Biochemist: What surface does this nanobody cover on its target, an ADP-ribosyltransferase domain-containing protein from Lactobacillus?

Structural biologist: A patch of strands, loops and helix, mixing aromatic and acidic side chains. All structures and binding effects here are computational predictions, not measurements.

Biochemist: The target is MAISKYTSSDSYKINAALRHGEELDDDMKNLQYYLDSALTKLPKYDGDKPLQRDYFFTPDGAMEFMQQFTDGDEFMDKAYISSSKGHYGEGTEQVHVTIVKSETGRDISKYNSDEKEVLFARNTKFRVSNIKLGDDDIWYMDWSEIVE

The starting nanobody is QVQLQESGGGTVQPGGSLKLSCSAAPEITSSIYNIGWFRQAPGQEREFVAGIIFYNDRPYYADSVKGRFTISRDNAMNAVYLQMNSVKAEDTAVYYCAARLLGATRSGERGYAYWGQGTQVTVSS

Numbering is sequential along each chain, with no antibody scheme. Suppose we introduce T105V and S107Q in the binder's CDR3. What happens to binding?

Structural biologist: Predicted binding falls sharply. Val105 rests on target Arg53 and Tyr55, as threonine does. Gln107 keeps serine's contact with target Tyr88 and adds Asp54 and Phe56, but binder Arg106 loses hydrogen bonds to target Ser11 and Tyr12. The pair may unsettle the loop. The starting design remains our reference, the best so far.

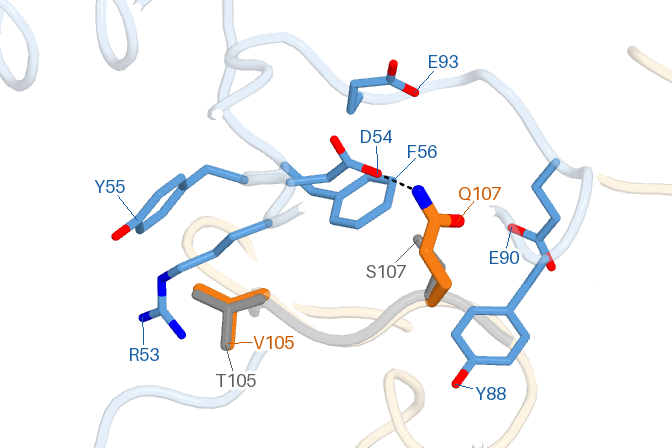
T105V and S107Q near target Arg53, Tyr55 and Tyr88, with old side chains gray, new ones orange and target residues blue. These views use one predicted model apiece and draw its polar contacts as dashes; the description keeps to bonds found in a majority of the models.

Biochemist: Is binding preserved in the N34D, A104S mutant?

Structural biologist: Yes, essentially preserved in the prediction. CDR1 position 34 has no lasting target contact either way. Ser104 gives up alanine's packing on target Tyr12 but keeps the backbone hydrogen bond to Phe56, which may matter more. The reference stays.

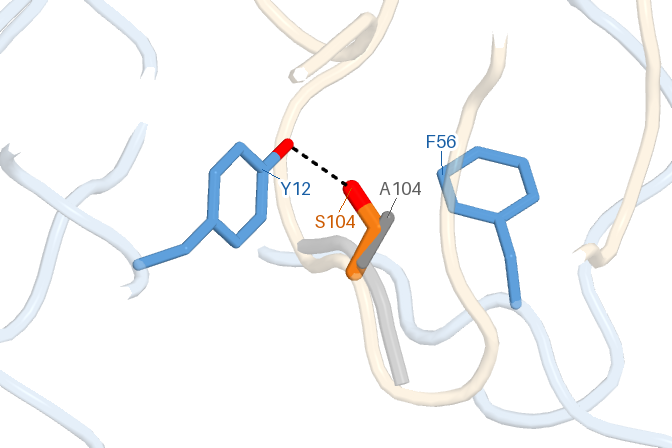
A104S beside target Tyr12 and Phe56.

Biochemist: Would swapping the reference for G108V be an improvement?

Structural biologist: No, a large predicted setback. Binder Gly108 only grazes target Glu115, yet with valine the complex cannot be placed reliably. The loop may need glycine's small size or backbone freedom.

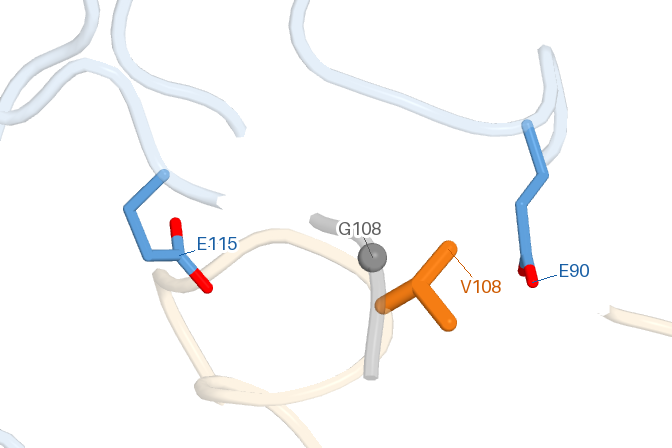
G108V near target Glu90 and Glu115.

Biochemist: If the reference acquires T105V alone, which way does binding move?

Structural biologist: Downward, by prediction. Packing on target Arg53 and Tyr55 persists, but binder Arg106 stops packing on target Glu115, and binder Arg110 loses its hydrogen bond to target Asn112. The cost seems indirect, and we keep threonine.

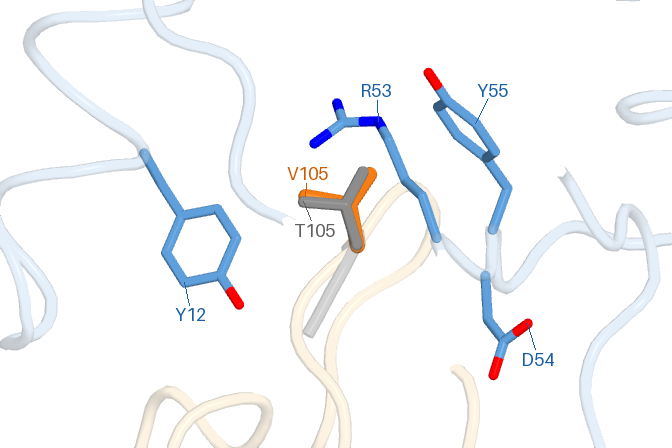
T105V beside target Arg53 and Tyr55.

Biochemist: Should I expect R106L with E109P to boost binding?

Structural biologist: Yes, a boost is predicted. Binder Arg106 forms salt bridges with target Glu115 and Glu117; leucine instead packs on Ser82, Ser83 and Glu115. Pro109 settles against target Asp114, which the like-charged glutamate only brushes. Nonpolar packing, less repulsion or a stiffer loop could each contribute. This mutant becomes the reference.

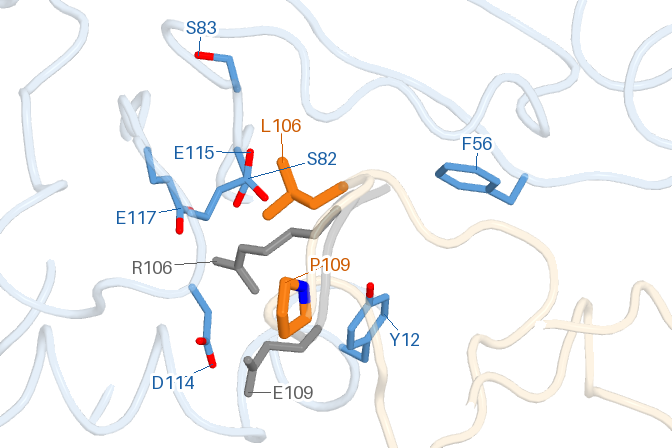
R106L and E109P near target Ser82, Ser83, Asp114 and Glu115.

Biochemist: Does T105V with A113H improve binding, or is it a liability?

Structural biologist: It improves predicted binding, and both carry forward. Val105 adds packing and a backbone hydrogen bond with target Tyr12, while the backbone bond to target Asp54 passes from binder position 105 to Leu106. His113 lies against Tyr12, as alanine does. Since valine alone hurts in the starting design, either the altered loop suits it or histidine outweighs its cost.

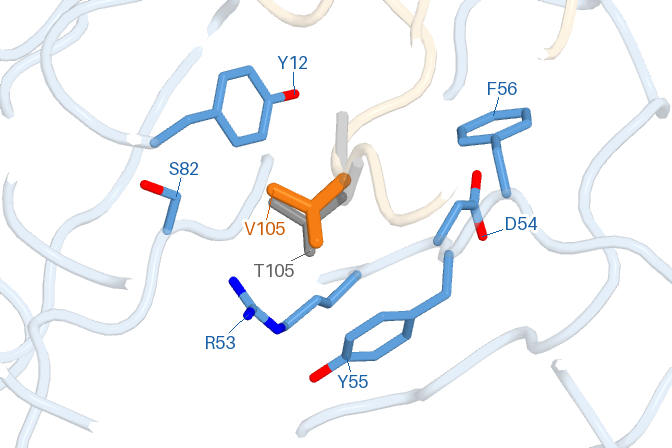
T105V among target Tyr12, Arg53, Asp54 and Tyr55.

Biochemist: What happens if we introduce Y33H in CDR1?

Structural biologist: Modelled binding increases. Both rings pack on target Phe56 and Phe57, but histidine trades tyrosine's hydrogen bond to the Thr92 backbone for bonds to the Phe57 backbone and Gln94. A shorter ring with polar nitrogens seems to fit these partners better. His33 joins the reference.

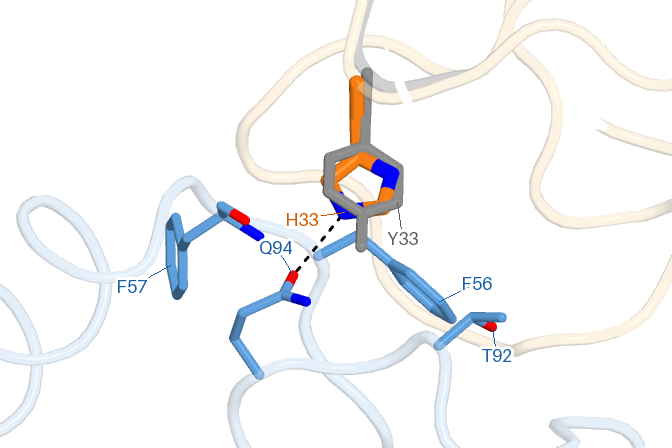
Y33H with target Phe56, Phe57, Thr92 and Gln94.

Biochemist: Is binding preserved with L106Y and P109F?

Structural biologist: No, it is predicted to weaken, so the reference stands. Tyr106 gains hydrogen bonds to target Tyr6, Ser11 and Ser82 but lacks leucine's backbone bond to Asp54. Phe109 still contacts target Asp114, although that residue's salt bridge with binder framework Arg46 disappears. New hydrogen bonds apparently need not repay those displaced.

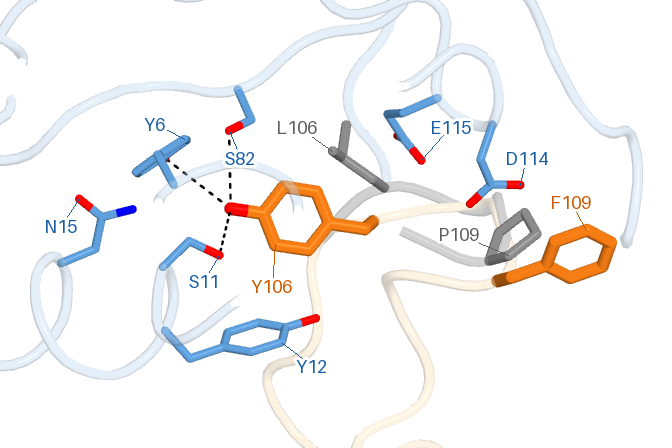
L106Y and P109F near target Tyr6, Ser11, Ser82 and Asp114.

Biochemist: Would the R100S, S107R mutant improve on the reference?

Structural biologist: No, a major predicted setback, with no dependable binding arrangement. In the reference, binder Arg100 leans on target Phe56, and binder Ser107 hydrogen-bonds to the backbone of target Tyr88 and Gly89. Lost packing at one site or crowding at the other could be responsible.

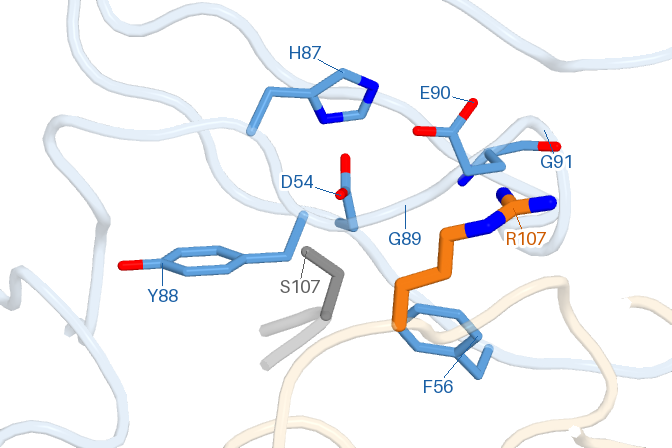
S107R laid onto the reference's pose, near target Phe56, Tyr88 and Gly89.

Biochemist: If the reference acquires P109R and R110G, where does binding go?

Structural biologist: Steeply downward, in the prediction. Binder Arg110 hydrogen-bonds to target Ser11 and the backbone of Tyr6 and Ser8, and pairs with Glu117. Gly110 and Arg109 each offer only a backbone bond to target Glu115, and proline's packing on Asp114 is gone. An arginine next door seems a poor replacement.

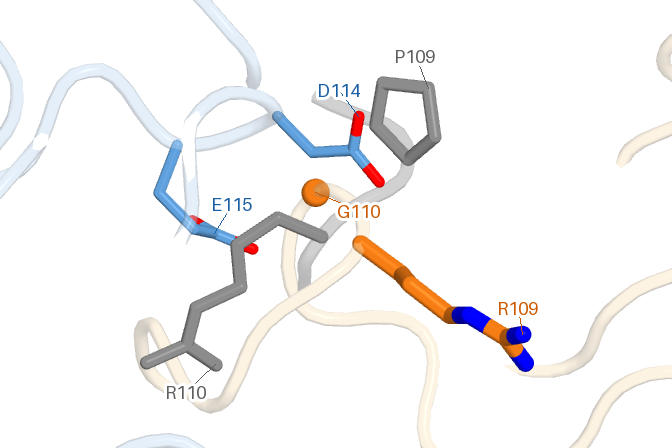
P109R and R110G near target Asp114 and Glu115, with the reference laid onto the new pose.

Biochemist: Should I expect a boost from L101F with H113A?

Structural biologist: No, expect a decline. Binder position 101 only skims target Phe56 with either side chain, while Ala113 loses histidine's contact with target Tyr12. That suggests histidine helps, though neither substitution is isolated.

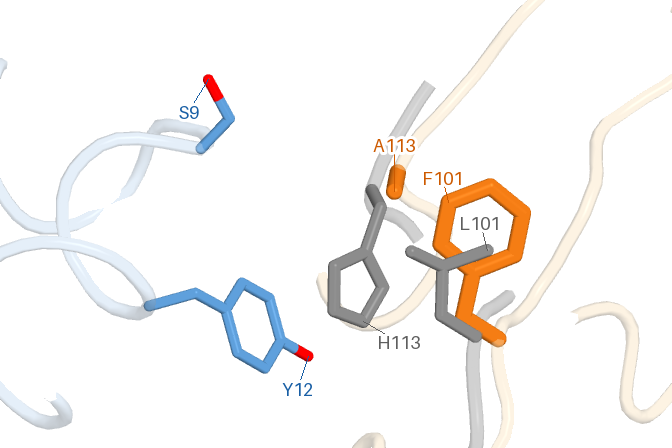
L101F and H113A, with target Ser9 and Tyr12.

Biochemist: Is G108R with R110M an improvement or a liability?

Structural biologist: A severe predicted liability, and the binder shifts position. Arg108 reaches target Ser8 and Ser9, giving up glycine's backbone bond to Glu115. Met110 makes such a bond instead, but its uncharged side chain cannot reproduce arginine's hydrogen bonds or salt bridge.

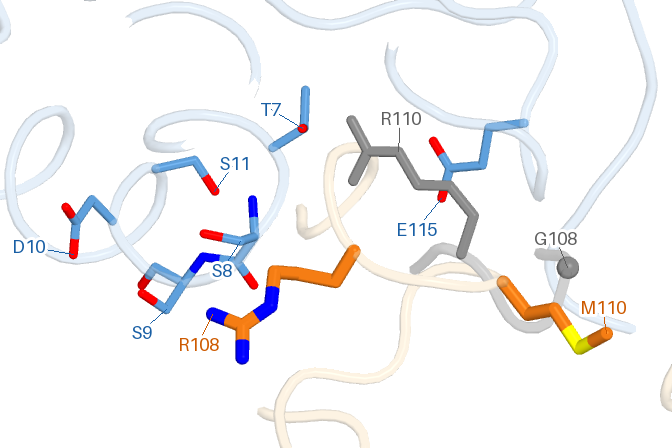
G108R and R110M near target Ser8, Ser9 and Glu115, with the reference laid onto the new pose.

Biochemist: What happens if we introduce V105F and G111E?

Structural biologist: Computed binding drops sharply. Phe105 retains valine's packing on target Tyr12, Arg53 and Tyr55, and Glu111 finds no stable partner. Both positions lose their backbone bonds to Tyr12, and binder His113 leaves that ring too. Added bulk may pry the loop away.

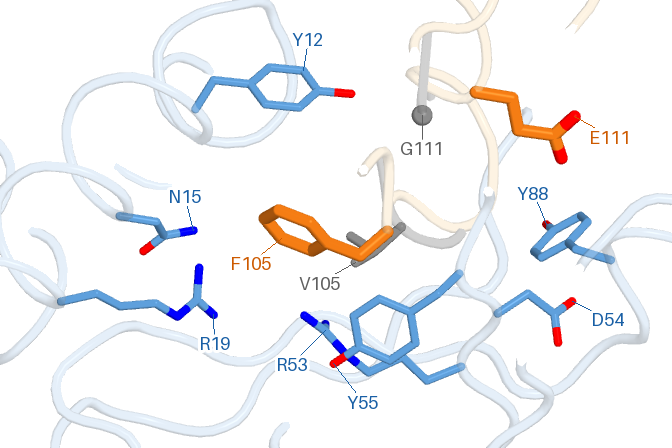
V105F and G111E near target Tyr12, Arg53 and Tyr55.

Biochemist: Is binding preserved with R110N and G111V?

Structural biologist: No, the predicted loss is large. Asn110 merely brushes target Ser113 and Asp114, probably being too short for arginine's network. Val111 lacks glycine's backbone bond to target Tyr12, and binder Val105 loses its own.

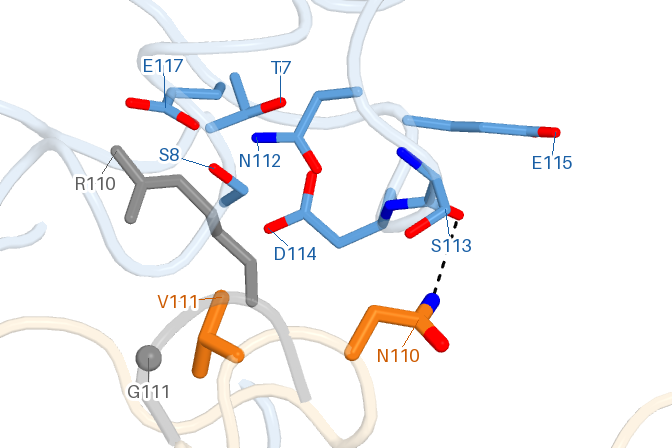
R110N and G111V near target Ser113, Asp114 and Glu117.

Biochemist: Would swapping the reference for G108E help?

Structural biologist: No, a substantial predicted setback. Glycine's backbone bond to target Glu115 goes, and the new carboxylate sits near target Glu90. Binder Val105 and Leu106 also lose backbone bonds. Repulsion may contribute, but mutants with valine or arginine here also fare badly, pointing to a need for glycine itself.

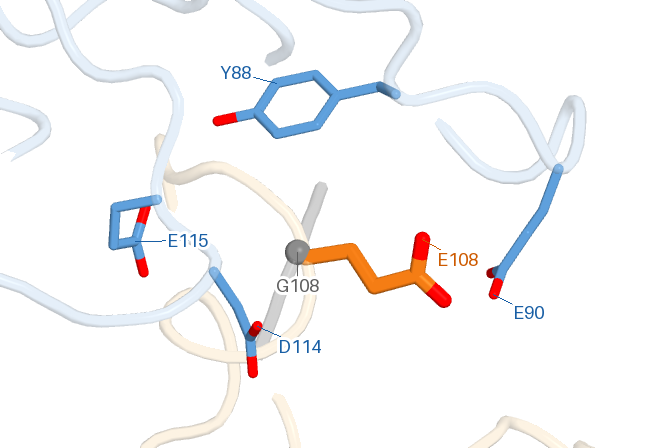
G108E near target Glu90 and Glu115.

Biochemist: If the reference acquires V105W and L106H, which way does binding move?

Structural biologist: Downward, as modelled. Trp105 extends its packing to target Ser11 and Ser82 but lacks valine's backbone bond to Tyr12. His106 makes only glancing contacts, losing leucine's packing and its bond to target Asp54. The larger ring may displace its neighbor.

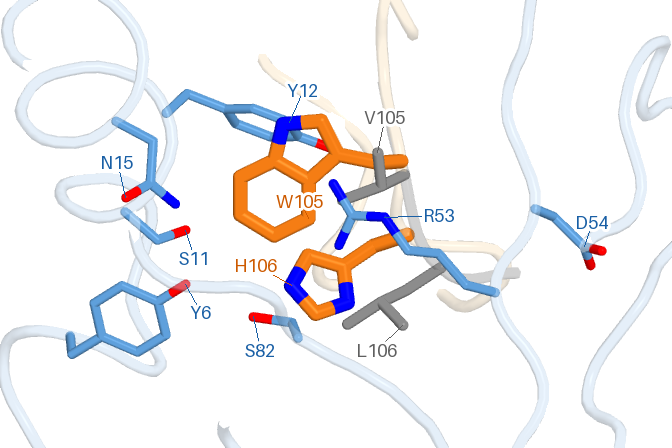
V105W and L106H near target Ser11, Tyr12, Asp54 and Ser82.

Biochemist: Which design comes out best overall?

Structural biologist: The reference carrying Y33H, T105V, R106L, E109P and A113H, predicted to bind far better than the start, with a confidently modelled interface.

Its sequence is QVQLQESGGGTVQPGGSLKLSCSAAPEITSSIHNIGWFRQAPGQEREFVAGIIFYNDRPYYADSVKGRFTISRDNAMNAVYLQMNSVKAEDTAVYYCAARLLGAVLSGPRGYHYWGQGTQVTVSS

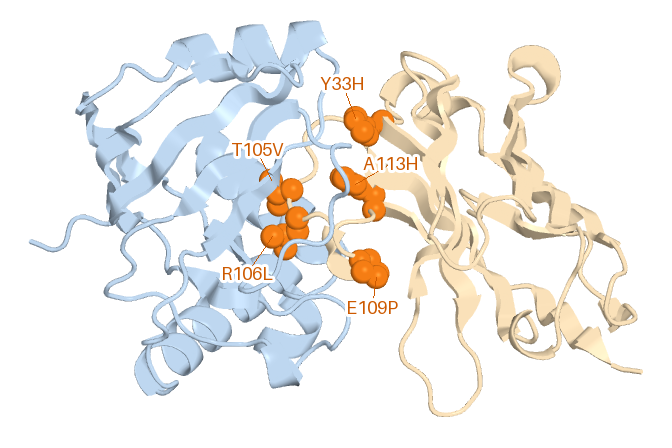
The final complex, with the target pale blue, the binder pale orange and side chains that differ from the start as orange spheres.

Biochemist: So what does this target want from a binder?

Structural biologist: The predictions favor a close-fitting CDR3 whose backbone, at positions 103 to 106, hydrogen-bonds to target Phe56, Asp54 and Tyr12. They favor modest nonpolar side chains at binder 105 and 106, serine at 107, proline at 109 and histidine at 113, though these come from paired substitutions and valine at 105 depends on context.

Binder Arg110 appears to anchor the loop, reaching target Ser11 and Glu117, while binder Arg100 covers target Phe56. Outside CDR3, His33 is the clearest single gain, combining aromatic packing with hydrogen bonds. Binder Ile53, Tyr55 and Tyr60 in CDR2 and framework Arg46 also make contact, but their alternatives are untested.

The predictions argue against replacing binder Gly108, and against mutants that lose Arg110 or Gly111, lengthen 107 or put rings at 105 or 106. They tend to favor keeping the loop's backbone bonds over adding side-chain contacts at their expense.